Client: What surface does the antibody cover on this target, the FeoA-like domain protein from Bacillota?

Consultant: A patch of strands, loops and helix, including the N-terminus. Structures and binding outcomes here are all computed, not measured.

Client: Here is the target: MKTLKEAKVKETVIVTAVHGSGAIKRRVMDMGITKGVQIYVRKVAPLGDPIEITVRNYELSIRKADAEIIQVETA

And the starting Fv, numbered sequentially along each chain: VH: QVHLVQSGAEVKKPGASVKVSCKASGYTFTYSLMHWVRQAPGQRLEWMGWINLYEDVTRYSQKFQDRVTITRDTSASTAYMELSSLRSEDTAVYYCALEILIDDHEHIDIWGQGTMVTVSS VL: DIVMTQSPDSLAVSLGERATINCKSSQNLLHKYLGDDYLAWYQQKPGQPPKLLFYWASTRASGVPDRFSGSGSGTDFTLTISSLQAEDVAVYYCHQDLTLRPTFGGGTKVEIK

Folding the sequences together gives this model.
Amino acid sequence: MKTLKEAKVKETVIVTAVHGSGAIKRRVMDMGITKGVQIYVRKVAPLGDPIEITVRNYELSIRKADAEIIQVETA
Amino acid sequence: QVHLVQSGAEVKKPGASVKVSCKASGYTFTYSLMHWVRQAPGQRLEWMGWINLYEDVTRYSQKFQDRVTITRDTSASTAYMELSSLRSEDTAVYYCALEILIDDHEHIDIWGQGTMVTVSS
Amino acid sequence: DIVMTQSPDSLAVSLGERATINCKSSQNLLHKYLGDDYLAWYQQKPGQPPKLLFYWASTRASGVPDRFSGSGSGTDFTLTISSLQAEDVAVYYCHQDLTLRPTFGGGTKVEIK
Repeated sequence: MKTLKEAKVKETVIVTAVHGSGAIKRRVMDMGITKGVQIYVRKVAPLGDPIEITVRNYELSIRKADAEIIQVETA
Repeated sequence: QVHLVQSGAEVKKPGASVKVSCKASGYTFTYSLMHWVRQAPGQRLEWMGWINLYEDVTRYSQKFQDRVTITRDTSASTAYMELSSLRSEDTAVYYCALEILIDDHEHIDIWGQGTMVTVSS
Repeated sequence: DIVMTQSPDSLAVSLGERATINCKSSQNLLHKYLGDDYLAWYQQKPGQPPKLLFYWASTRASGVPDRFSGSGSGTDFTLTISSLQAEDVAVYYCHQDLTLRPTFGGGTKVEIK
């Protein structure tokens, strides 16, 4: 099982599930990250946190802890 | 209340294409996947693919990926499934079905009435 | 793809008696982090679209009578009708939604003996 945390720079993935409890899951979903959404990993900061992604046409920074709850597969 | 209304029955010849529509009413600004599922007479339900209604991301069954195209028209609240190179074994009822992605309830819950497509010489 | 295998293919049960439908998946459907099995049950009556009965193996959908129950985890799942009614004559399908390519079981036709 692969999460967004394990996605590589310049990889395009599709969300298969969003894990976690209510507040964390709600935060991820409020960013537009739900099942069936395409994510492009633009870059990762030197310590692996945060991860810079493109969701649809928006650029977002996402924390490693949030990326761990986003299950993905290669597009 | 969300309702899915599909286009009417179709009769096609082998080699033709069919495009079935699915109009959602009572549906606004929700993250969702529109699935297409078919059922040949007396046979099992068979998943064909889905489209993300919030953006144009699709996934297709390996069986159908060379012949199926699923699209949406957001302004008309309508999804479409087009199946090309029809064969007699494509005779089936075609359903659209909505998976609303709210909270932890990520499952197919709302089904259209079905569209009968008959492929005959 | 995850293969879903139902048994039996058909089942004849007297009114008021118990009907038991089994479903097996080729892969574990239990999500380790969420603790939910990504397994649903659908009922399809003649001439009608499918109707959701259960999701996450045992969570009842709205409006589903108490005589229906869903159980099991991992790879083995069961739908039980404790006291069969005439309106329960239908084909029942299990369905996995663990992956982006969901799949249905072959169905179990339930009839009155």

Is heavy-chain R59→Y + light-chain Y33→L predicted to bind more strongly, more weakly or the same?

Consultant: More weakly. Neither the start nor this variant docks convincingly, so contacts offer no explanation. The start remains the baseline.

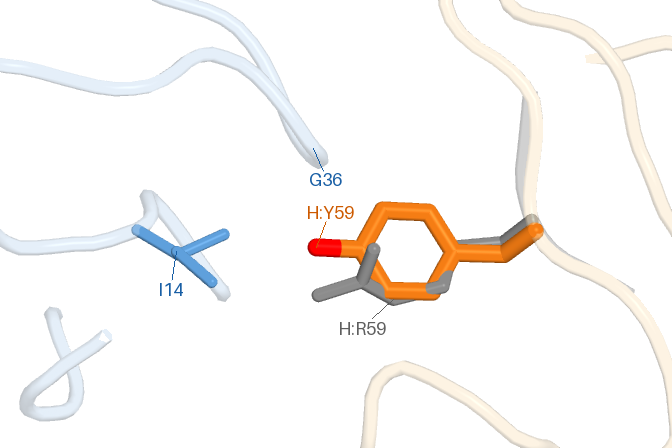
Heavy-chain R59→Y near target I14 and G36, with the old binder laid onto the new pose; old side chains are gray, new ones orange and target residues blue. The close-ups each come from a single predicted structure, whose polar contacts are dashed; only those that persist from model to model count as bonds in the text.

Client: Up, down or flat for heavy-chain Y31→N + D103→Y?

Consultant: Predicted binding goes sharply up, and a credible pose appears. N31 in CDR-H1 meets target T34 and hydrogen-bonds to R56. Y103 in CDR-H3 bonds to the target's G22 backbone and lies against K25 and R26, whose long side chains plausibly suit a ring. The two share the credit and enter the baseline.

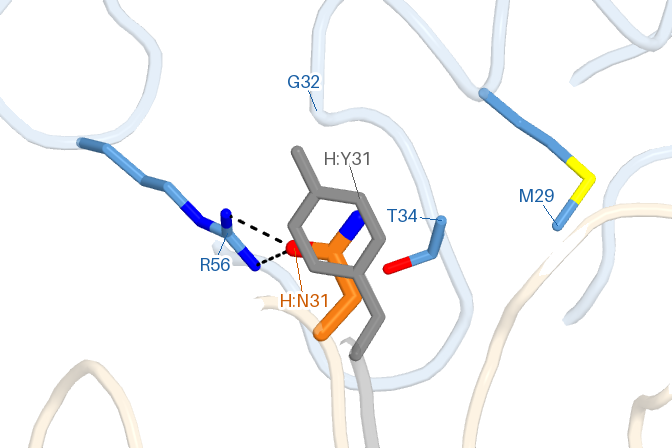
Heavy-chain Y31→N with target M29, G32, T34 and R56.

Client: What would you anticipate from light-chain H31→S + Y38→M?

Consultant: A predicted decline. In CDR-L1, H31 rests on target M1 and H19, hydrogen-bonding to the latter, while Y38 grazes A17 and V18. Neither replacement keeps a steady contact; serine may be too short.

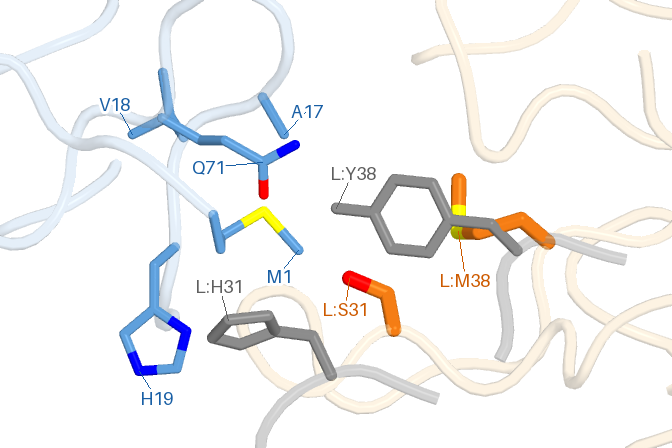
Light-chain H31→S + Y38→M with target M1, A17, V18, H19 and Q71.

Client: Is heavy-chain E55→D likely to reinforce the interaction?

Consultant: No, it is predicted to undermine it badly. E55 in CDR-H2 hydrogen-bonds to the target's Q38 backbone. D55 only brushes G36, V37 and Q38, and the pose shifts. The charge is unchanged, so the shorter reach probably makes that bond harder to keep.

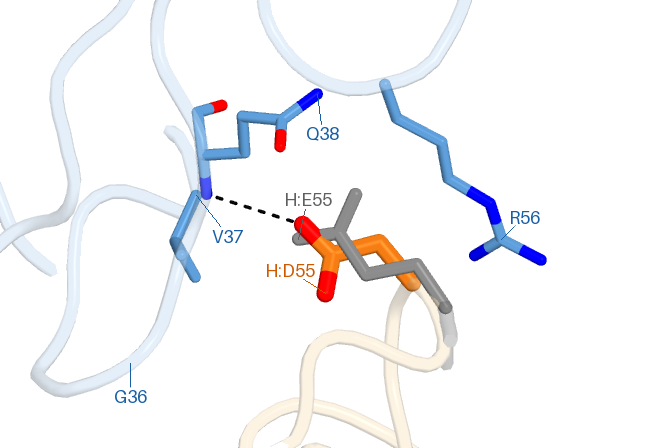
Heavy-chain E55→D with target G36, V37, Q38 and R56.

Client: Does heavy-chain E55→D + light-chain H31→N favor binding?

Consultant: It disfavors modelled binding, though less than E55→D alone. D55 again misses the backbone bond. Light-chain N31 trades target M1 and H19 for a hydrogen bond to Q71, and heavy-chain E99 settles against target K35, which may soften the loss.

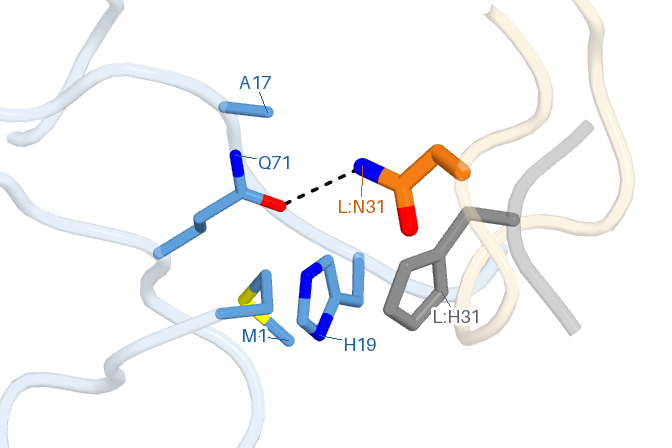
Light-chain H31→N with target M1, A17, H19 and Q71.

Client: Stronger, weaker or unchanged with heavy-chain N31→Y + Y54→E?

Consultant: Much weaker, by prediction, with no reliable pose left. Both original residues engage target R56, N31 by hydrogen bonding and Y54 by packing. Offering that arginine an acid evidently does not compensate, though either mutation could be responsible.

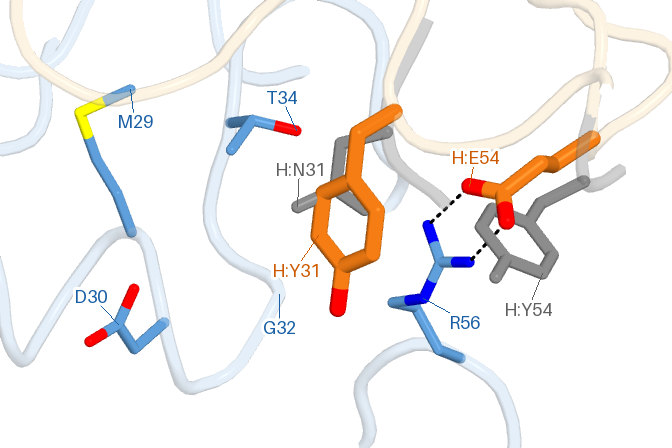
Heavy-chain N31→Y + Y54→E with target M29, D30, G32, T34 and R56.

Client: Which way does light-chain H31→N + L34→D move binding?

Consultant: Up, in the prediction. N31 touches target M1 and bonds to Q71. D34 keeps leucine's contact with target H19 and adds a hydrogen bond, perhaps taking over from H31. Light-chain K32 and Y33 gain target M1 and T3 respectively, and heavy-chain E99 gains K35, while heavy-chain V57 and E106 lose I14 and M29. Both mutations join the baseline.

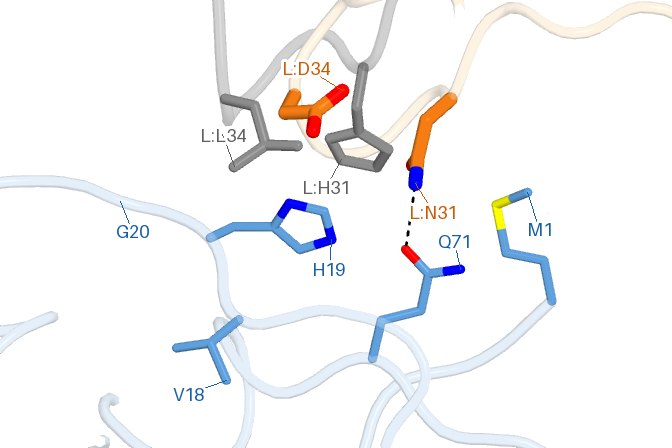
Light-chain H31→N + L34→D with target M1, V18, H19, G20 and Q71.

Client: What do you expect from heavy-chain N52→Y + light-chain L100→E?

Consultant: A steep predicted decline, with no dependable pose. N52 bonds to the target's G36 backbone, and L100 in CDR-L3 nestles among target I14, T16, K35 and E73. Tyrosine may crowd the first site, or glutamate may be repelled by E73 in the second.

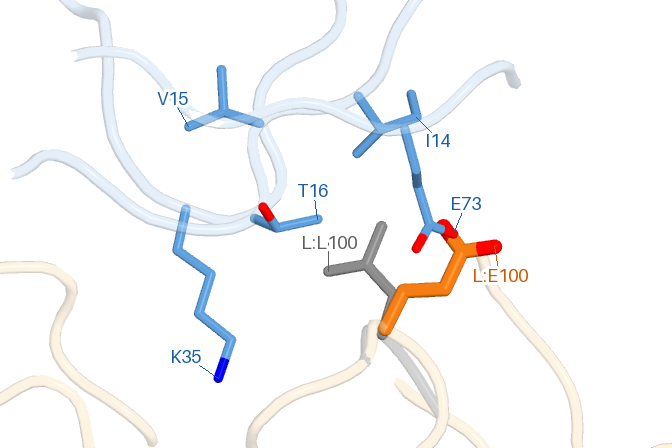
Light-chain L100→E with target I14, V15, T16, K35 and E73, the variant laid onto the earlier design's pose.

Client: Would heavy-chain Y54→W + light-chain D34→L reinforce binding?

Consultant: No, the prediction is weaker. W54 still lies on target R56 and adds a backbone hydrogen bond, but heavy-chain N31 loses its bond there. L34 touches target H19 and G20 without a hydrogen bond, though light-chain N31 picks one up to H19. Light-chain Y33 loses target T3 and Q71. No single cause stands out.

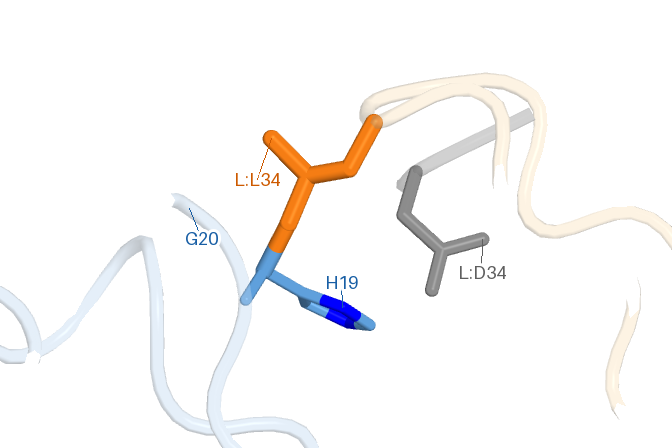
Light-chain D34→L with target H19 and G20.

Client: Is light-chain Y33→L + D34→T favorable or unfavorable?

Consultant: Unfavorable for predicted binding. Y33 spreads over target M1, K2, T3, H19 and Q71 and bonds to the M1 backbone. Leucine gives up that bond, K2 and T3, though its backbone bonds to H19. T34 only skims H19, and heavy-chain E106 loses its salt bridge to target K25.

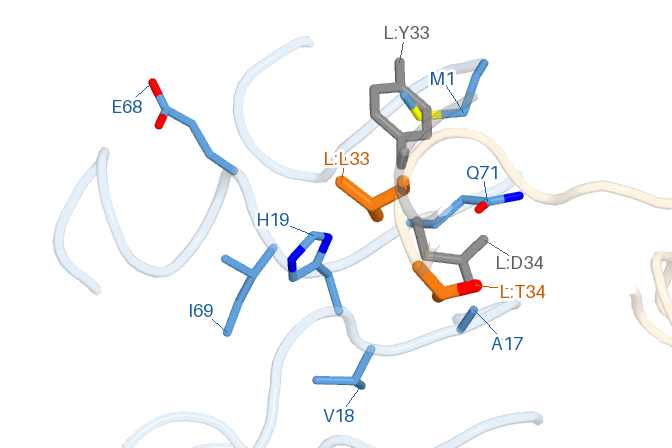
Light-chain Y33→L + D34→T with target M1, A17, V18, H19, E68, I69 and Q71.

Client: How would you class light-chain Y33→I alone: stronger, weaker or unchanged?

Consultant: A weaker predicted binder. Isoleucine retains only target M1 and H19, and light-chain L98 also loses M1. This isolates the tyrosine, suggesting that the site wants its broad ring and hydroxyl more than hydrophobicity alone.

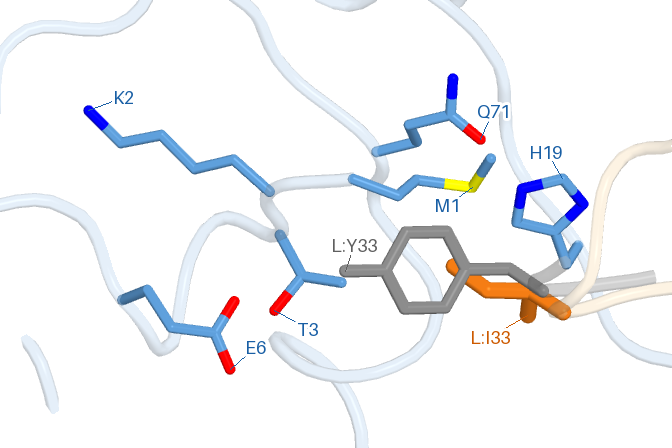
Light-chain Y33→I with target M1, K2, T3, E6, H19 and Q71.

Client: Up, down or flat for heavy-chain L101→H?

Consultant: Up, as modelled, and it enters the baseline. Both side chains sit on target T34 and K35 from CDR-H3, so the contacts don't explain the gain. A polar ring may suit those polar neighbors better.

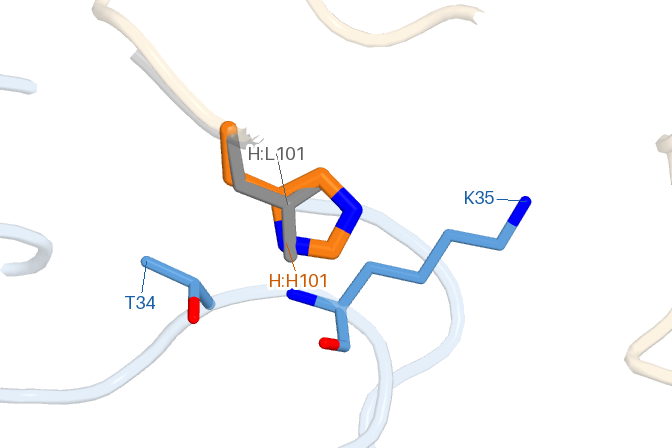
Heavy-chain L101→H with target T34 and K35.

Client: What outcome would you anticipate for heavy-chain N52→L + V57→T?

Consultant: A large predicted decline. L52 touches target V37 but cannot replace asparagine's side-chain bond to the G36 backbone. V57, back against target I14 in this baseline, becomes a threonine bonded to Q38. That new bond apparently cannot offset the losses.

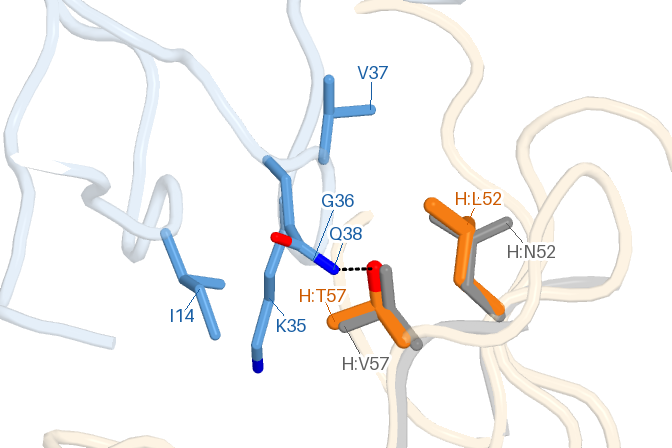
Heavy-chain N52→L + V57→T with target I14, K35, G36, V37 and Q38.

Client: Is heavy-chain E55→D + light-chain T99→R likely to strengthen the interaction?

Consultant: No, it is expected to weaken it. D55 does keep the bond to target Q38 here, and heavy-chain Y54 gains contacts, so a broken bond at 55 cannot be the explanation. T99 has no steady partner, and R99 merely grazes target M1, K35 and E73. Light-chain K32 loses M1, but the cause is unclear.

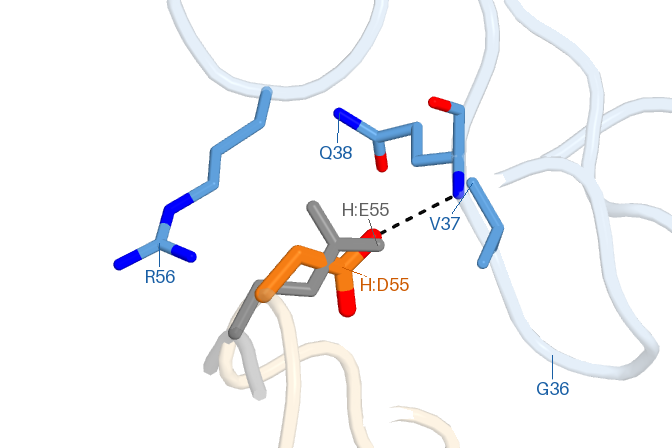
Heavy-chain E55→D with target G36, V37, Q38 and R56.

Client: Does heavy-chain N52→L + E55→D help or hurt?

Consultant: It hurts predicted binding greatly. L52 rests on target V37 and D55 brushes R56, with both bonds to the G36 and Q38 backbone gone. Light-chain Y33 also loses its bond to target M1. Heavy-chain N31 gains bonds to target G32 and T34, seemingly too little in return.

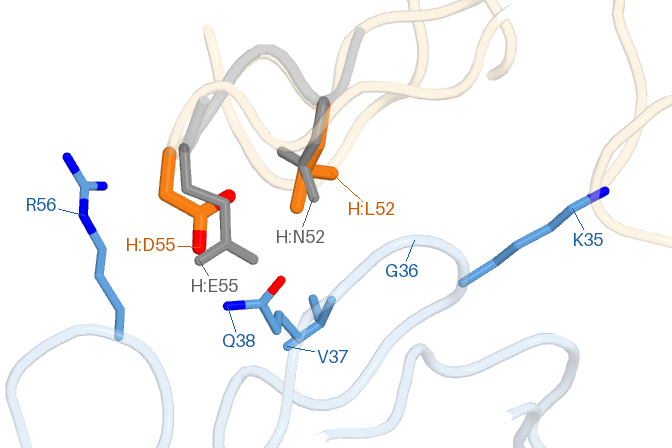
Heavy-chain N52→L + E55→D with target K35, G36, V37, Q38 and R56.

Client: Which design comes out best overall?

Consultant: The one carrying heavy-chain Y31→N + L101→H + D103→Y and light-chain H31→N + L34→D. It has a confident modelled interface and far better predicted binding than the start: VH: QVHLVQSGAEVKKPGASVKVSCKASGYTFTNSLMHWVRQAPGQRLEWMGWINLYEDVTRYSQKFQDRVTITRDTSASTAYMELSSLRSEDTAVYYCALEIHIYDHEHIDIWGQGTMVTVSS VL: DIVMTQSPDSLAVSLGERATINCKSSQNLLNKYDGDDYLAWYQQKPGQPPKLLFYWASTRASGVPDRFSGSGSGTDFTLTISSLQAEDVAVYYCHQDLTLRPTFGGGTKVEIK

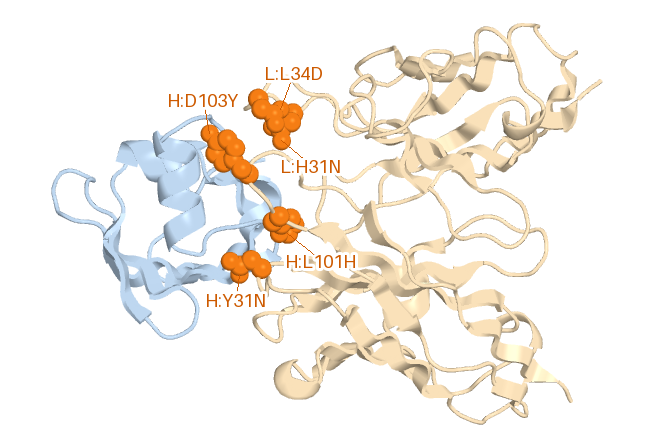
The final complex, target pale blue and binder pale orange, with side chains that differ from the start as orange spheres.

Client: So what does this target want?

Consultant: The predictions favor polar partners for its exposed backbone: heavy-chain N52 for target G36 and E55 for Q38. Target K35 takes salt bridges from heavy-chain E99 and light-chain D97, with heavy-chain H101 alongside and light-chain L100 supplying nonpolar packing. Target R56 takes heavy-chain N31's amide and Y54's ring, while target R26 and K25 pair with heavy-chain Y103 and E106. Around target M1, H19 and Q71, they favor light-chain Y33 with small hydrogen-bonding neighbors, N31 and D34.

They argue against shortening heavy-chain E55 or making light-chain Y33 aliphatic. Bulkier residues at heavy-chain 52 and an acid at light-chain 100 also look risky, though those mutations appear only in pairs.